# Designing a minibinder against a PadR family regulator

A surface that mixes aromatic rings with charged side chains poses a double problem: a binder has to cover the rings without stranding the charges away from water. The target here, a DNA-binding transcriptional regulator of the PadR family, presents such a surface to a 94-residue minibinder.

Target sequence: MSNSNLIKGSLQTIILKLLEENEKMYGYEITQKVKELTAGEIKITEGALYPALHKLEAEGLLTTEIQQVDNRVRKYYSLTKDGQKEVSSKLAELQAFVENMQRIINPGLKPELGF

Starting binder: QNMLGYTWEESGVDEEVFPDLAEEAFDAGFAVVEELRAETGSELVDIDELRRRLREVLERLAERFEYSPEEQQVLRVYGEGFVQRFEAEQELLQ

Folding the sequences together gives this model.
């Protein structure tokens, strides 16, 4: 089972978290950051990435800025005010999911780190 | 795993060399979908018309920004990838 299948349910949260930590990013930059942070274990495909970005923008959670780079057009994504508010909620959902998976994998153990 | 998850690596496209072309193709694809929906009043899109229009849009973009033949081919690959993904998702919703 590839890590990309496990990540599909969390892709929007991953995008929002990265944009919270990096004021603006373009699409390829997002895929490279995930790859770097996970030592190449997680790769986000274009077919998953750009529809997710489009949906988040349509929901008002992202805004875009167009810049010219080397006689080409590059689109940067940033969180809107609503997107910044949504990050904490979505991160809490992801953290709860991870904690529940740990309970299934290691029944009888308490979550570490005080969750 | 979606069908587009393999197109990038399987097509031989080096994403480091062409980092913006997938986004440009997908943005154009979404815009064409919205135009077709507005013209017909239906959420269901004629896939053959989507393919034809997207090809035309990407050709005009390539002309306007003077893309190289290699860049034009990359846009065609990503454009077809968008259409195949959209077709698969539309089929699932019917």

All structures and binding effects here come from computation, not measurement. Each step makes a substitution in the parent sequence, meaning the best binder so far, and is compared with it.

## Helix 1 and the target's helical face

Step 1 is F30Y, where the binder's Phe30 rests against target Pro51 and His54. Computed binding goes up, and this becomes the parent sequence. Tyr30 keeps only His54, but the binder shifts: its Val17 reaches target Arg72, its Phe18 meets target Glu46, and its Pro19 backbone hydrogen-bonds to target Tyr50. Binder Glu15 also moves away from the like charge of Glu46. Some contacts are lost, but the new seating probably explains the gain.

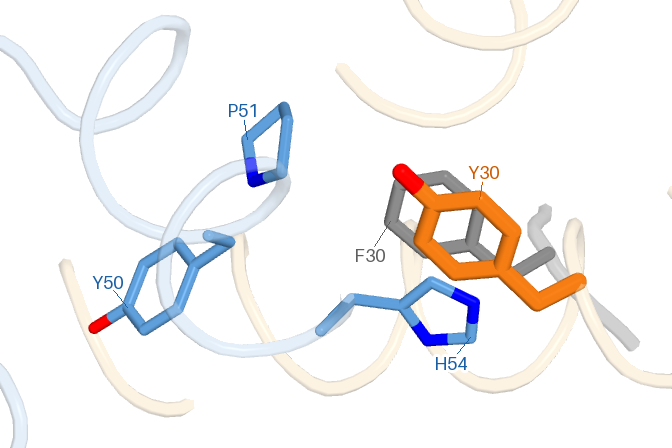
F30Y near target Tyr50, Pro51 and His54, with the old side chain gray, the new one orange and target residues blue. These views use one predicted model apiece and draw its polar contacts as dashes; the text goes by what most predictions agree on, which may be fewer bonds.

Step 2, V17A, trims the binder valine that now touches target Arg72. Computed binding holds level, and the parent stays. Ala17 makes no lasting contact and the pose moves, suggesting that the valine's contact is dispensable.

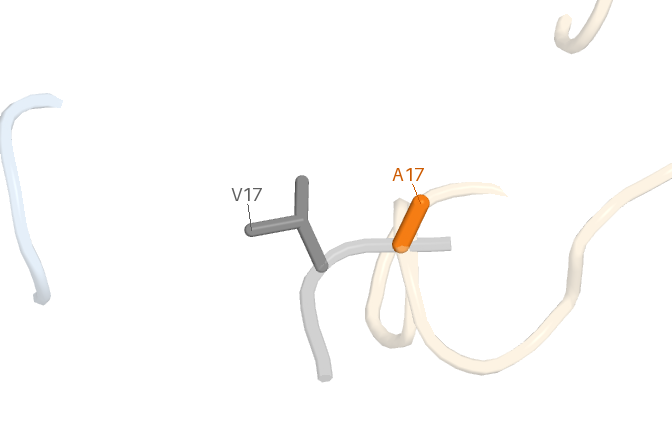
V17A, with the old binder laid onto the new pose and no target residue close enough to draw.

In step 3, E16K reverses the charge of binder Glu16, which lies against target Tyr28. There is little change in computed binding, so the substitution is dropped. Lys16 leaves the interface, while binder Tyr78 regains a hydrogen bond to target Glu46, which may help offset the loss.

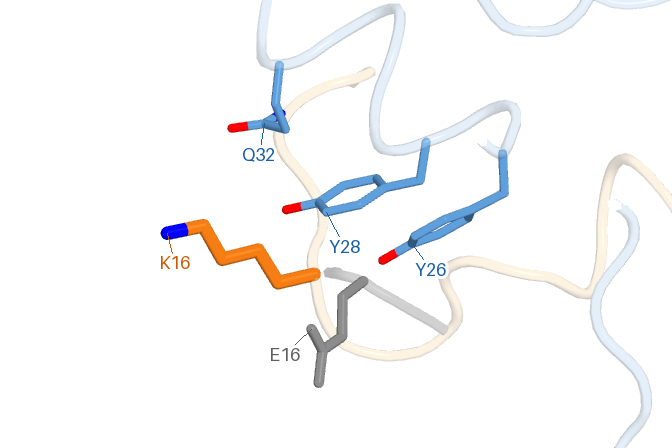
E16K with target Tyr26, Tyr28 and Gln32.

## Contacts along the target's strands

Step 4 makes E23P. Binder Glu23 nestles among target Tyr50, Lys75 and Tyr77, hydrogen-bonding to Tyr77. Computed binding goes down sharply, and no reliable complex emerges. Proline cannot make that bond and, lacking a backbone NH, probably also distorts helix 1.

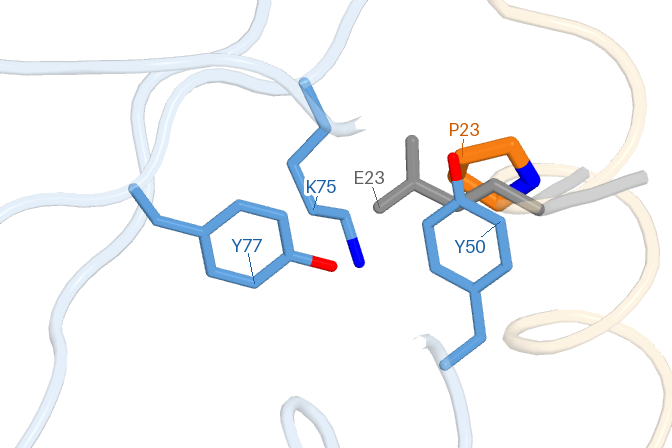
E23P laid onto the earlier pose, with target Tyr50, Lys75 and Tyr77.

Step 5, Y67L, replaces a binder loop tyrosine that leans on target Arg72. The result is a large fall in computed binding, with no dependable placement of the binder. A flat ring may suit the arginine better than branched leucine does, or it may support the binder's own fold.

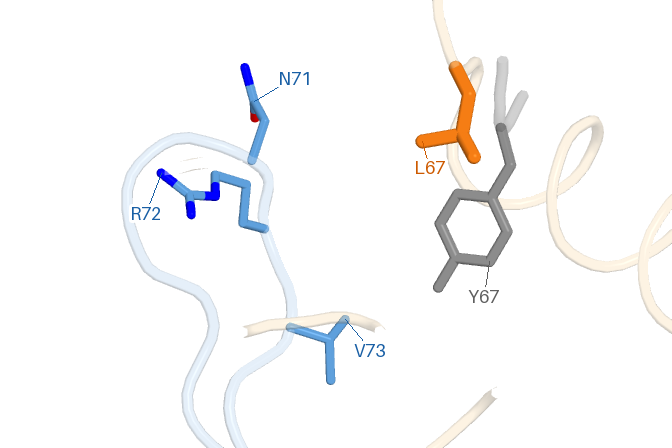
Y67L with target Asn71, Arg72 and Val73.

## The flanks of the interface

Step 6 tests E15L, where binder Glu15 touches target Tyr28 and hydrogen-bonds to target Gln32. Computed binding goes down. Leu15 finds no stable partner, and the binder moves, losing the contacts gained in step 1. Leucine may fit this polar edge poorly, though the local loss and the shift cannot be separated.

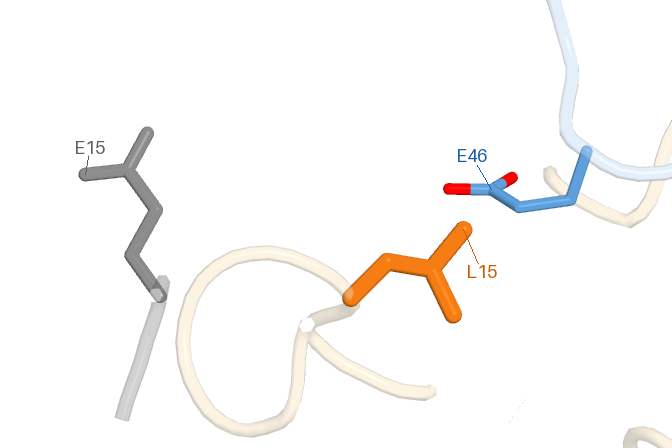
E15L near target Glu46, with the old binder laid onto the new pose.

Step 7 brings R85M to helix 3, where binder Arg85 contacts target Pro51. Computed binding is about the same, and arginine is retained. Met85 touches the same proline in a shifted pose, so a long side chain seems sufficient, charged or not.

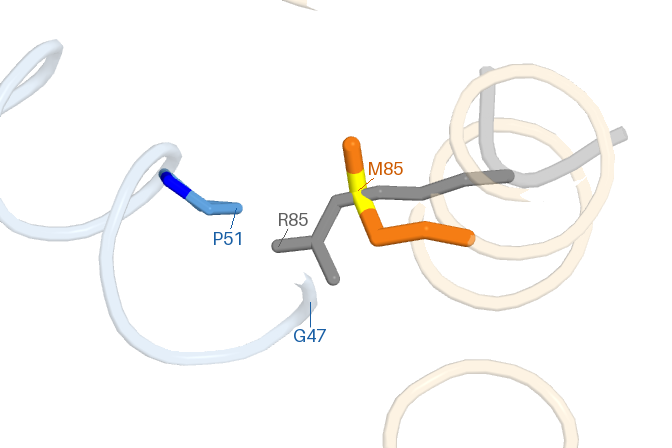
R85M with target Gly47 and Pro51.

In step 8, D20T removes the binder aspartate that forms a salt bridge with target Arg74. Down goes computed binding. Thr20 only grazes target Val73. Binder Glu16 picks up a salt bridge to Arg74, but apparently cannot replace an acid at position 20.

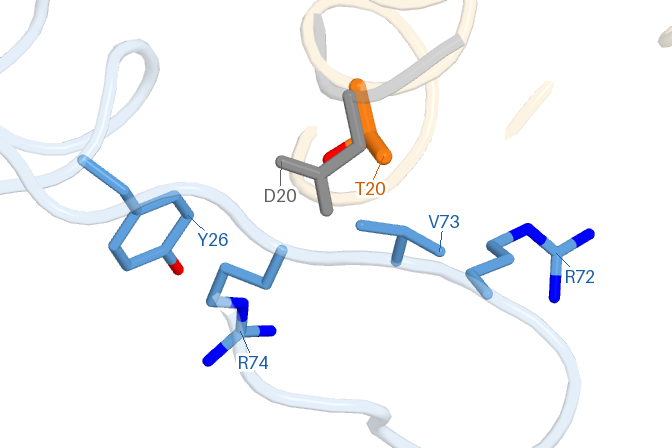
D20T with target Tyr26, Arg72, Val73 and Arg74.

## From target His54 to Glu46

Step 9, Y30K, returns to the binder ring beside target His54. Computed binding drops steeply, and the model cannot settle on a pose. Both phenylalanine and tyrosine support a complex, so this spot probably favors a broad ring over a flexible, charged chain.

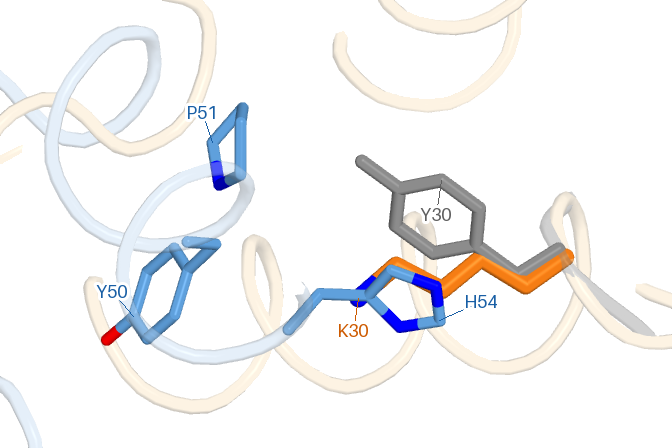
Y30K laid onto the earlier pose, with target Tyr50, Pro51 and His54.

Step 10 is Y78A, removing a binder ring that lies against target Glu46. Computed binding hardly moves, and the parent is kept. Ala78 is out of contact, while target Arg72 trades its salt bridge from binder Glu71 to binder Asp20. In this parent the ring appears to add little.

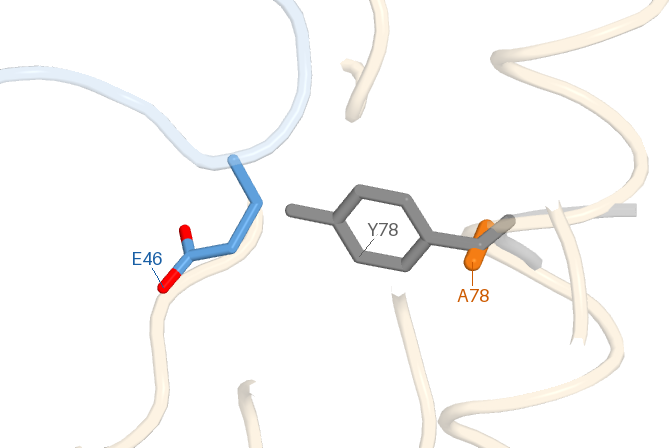
Y78A with target Glu46.

Step 11 makes F26K, at the binder phenylalanine covering target Tyr50 and Pro51. Computed binding goes down a long way, leaving no trustworthy pose. Lysine would put a charge against a largely nonpolar patch, a likely cause.

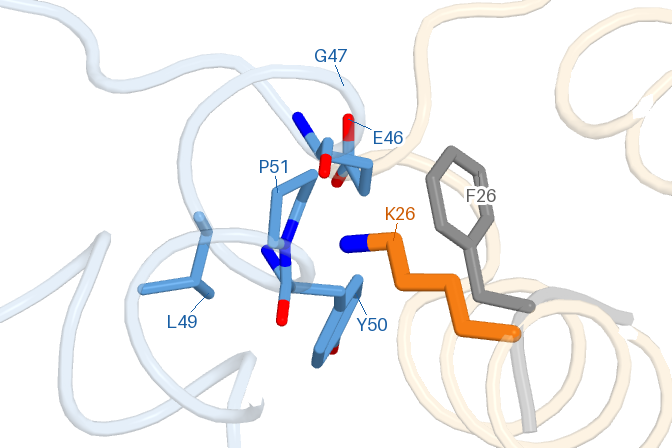
F26K laid onto the earlier pose, with target Glu46, Gly47, Leu49, Tyr50 and Pro51.

## Around target Tyr28

Step 12, E16I, revisits binder Glu16 and its contact with target Tyr28. A large drop in computed binding follows. Ile16 still touches Tyr28, but the binder shifts, its Asp20 loses packing against target Arg74, and its Arg85 approaches the like-charged target Lys8. Since lysine is tolerated here, losing the acid cannot be the whole reason; a rigid, branched hydrophobe may force a poorer seating.

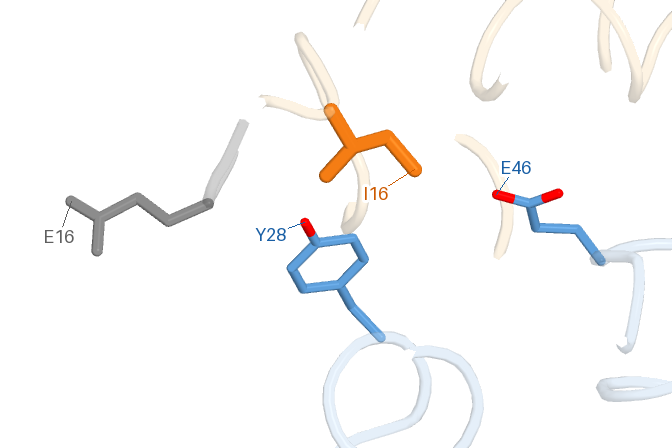
E16I near target Tyr28 and Glu46, with the old binder laid onto the new pose.

Step 13 is P19H. Binder Pro19 sits against target Tyr28, and its backbone hydrogen-bonds to target Tyr50. Computed binding goes up, making this the new parent sequence. His19 keeps both interactions, extends to target Thr31 and Glu46, and adds side-chain hydrogen bonds to Glu46 and Tyr50. Binder Glu16 also gains a hydrogen bond to target Tyr26. An imidazole can both fill space and satisfy polar groups, which likely suits this partly aromatic, partly polar pocket.

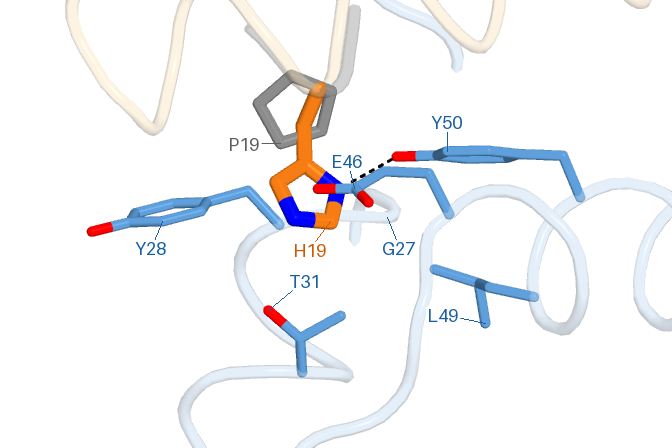
P19H with target Gly27, Tyr28, Thr31, Glu46, Leu49 and Tyr50.

## The binder's periphery

Step 14, V57T, alters a helix 2 residue of the binder with no regular target contact. Computed binding stays put, as does the parent. Threonine is similar in shape and likewise makes no contact.

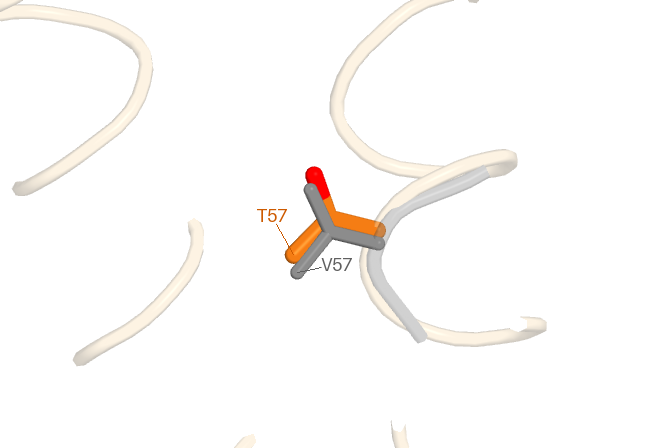
V57T, with no target residue close enough to draw.

Step 15 applies Y6F to a binder loop tyrosine that has no consistent partner on the target. Computed binding is essentially unchanged, and tyrosine stays. Phe6 also remains out of contact, so the hydroxyl seems unimportant.

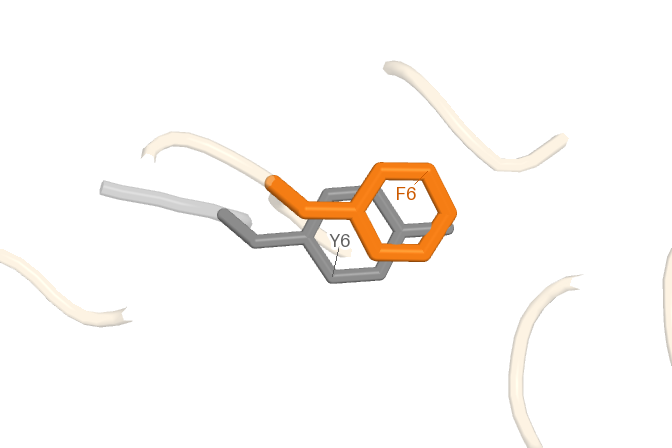
Y6F, with no target residue near enough to draw.

## Edges at target Tyr28 and Arg72

In step 16, E15P replaces binder Glu15, which in this parent touches target Tyr28. Computed binding remains level, and the change is not adopted. Pro15 preserves that contact, and proline is often tolerated near the start of a helix. Glutamate is thus not essential, although the earlier leucine test used a different parent.

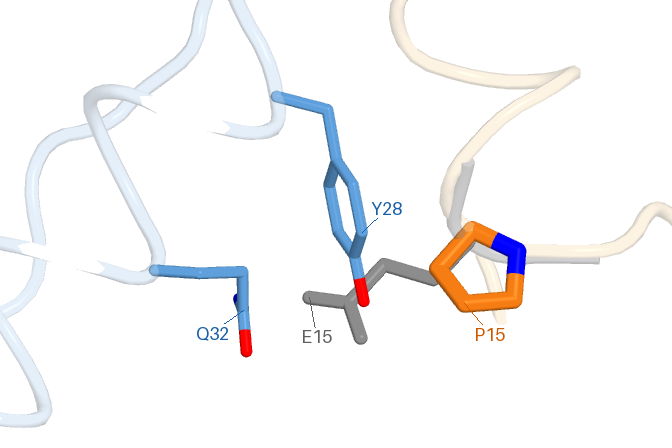
E15P with target Tyr28 and Gln32.

Step 17, Y67F, takes the hydroxyl off the binder tyrosine against target Arg72. No real difference appears in computed binding, so the parent stands. Phe67 keeps Arg72 and also touches target Asn71. Together with the leucine result, this suggests that the ring is what matters.

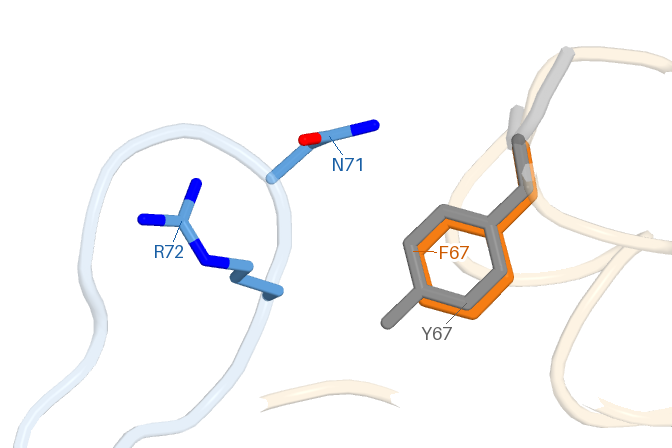
Y67F with target Asn71 and Arg72.

## What the target favors

The best design carries F30Y+P19H. Its computed binding is far above that of the starting binder, and its interface is predicted with confidence.

Final binder: QNMLGYTWEESGVDEEVFHDLAEEAFDAGYAVVEELRAETGSELVDIDELRRRLREVLERLAERFEYSPEEQQVLRVYGEGFVQRFEAEQELLQ

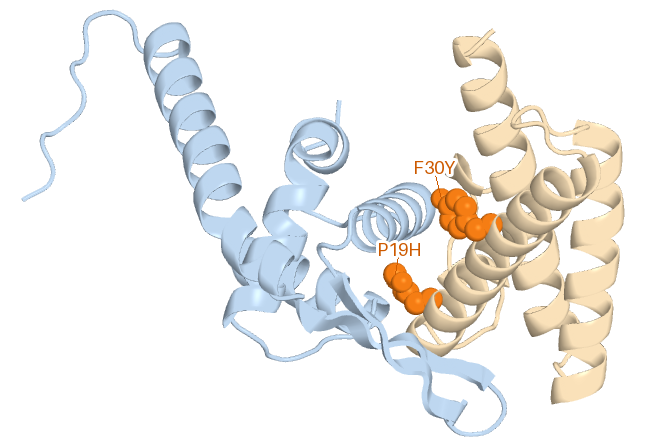
The whole final complex, with the target pale blue, the binder pale orange and the side chains that differ from the start as orange spheres.

The predictions favor an interface carried mainly by binder helix 1. They favor histidine at position 19, hydrogen-bonding to target Glu46 and Tyr50; phenylalanine at 26, over target Tyr50 and Pro51; and tyrosine at 30, beside target His54. Acids face the target's basic strands, with binder Asp20 pairing with Arg72 and Arg74, and binder Glu23 lying against Lys75 and bonding to Tyr77. Binder position 67 prefers an aromatic ring next to target Arg72.

Binder positions 6, 17, 57, 78 and 85 tolerate the substitutions tried. The predictions argue against lysine at 26 or 30, proline at 23, threonine at 20, leucine at 15 or 67, and isoleucine at 16.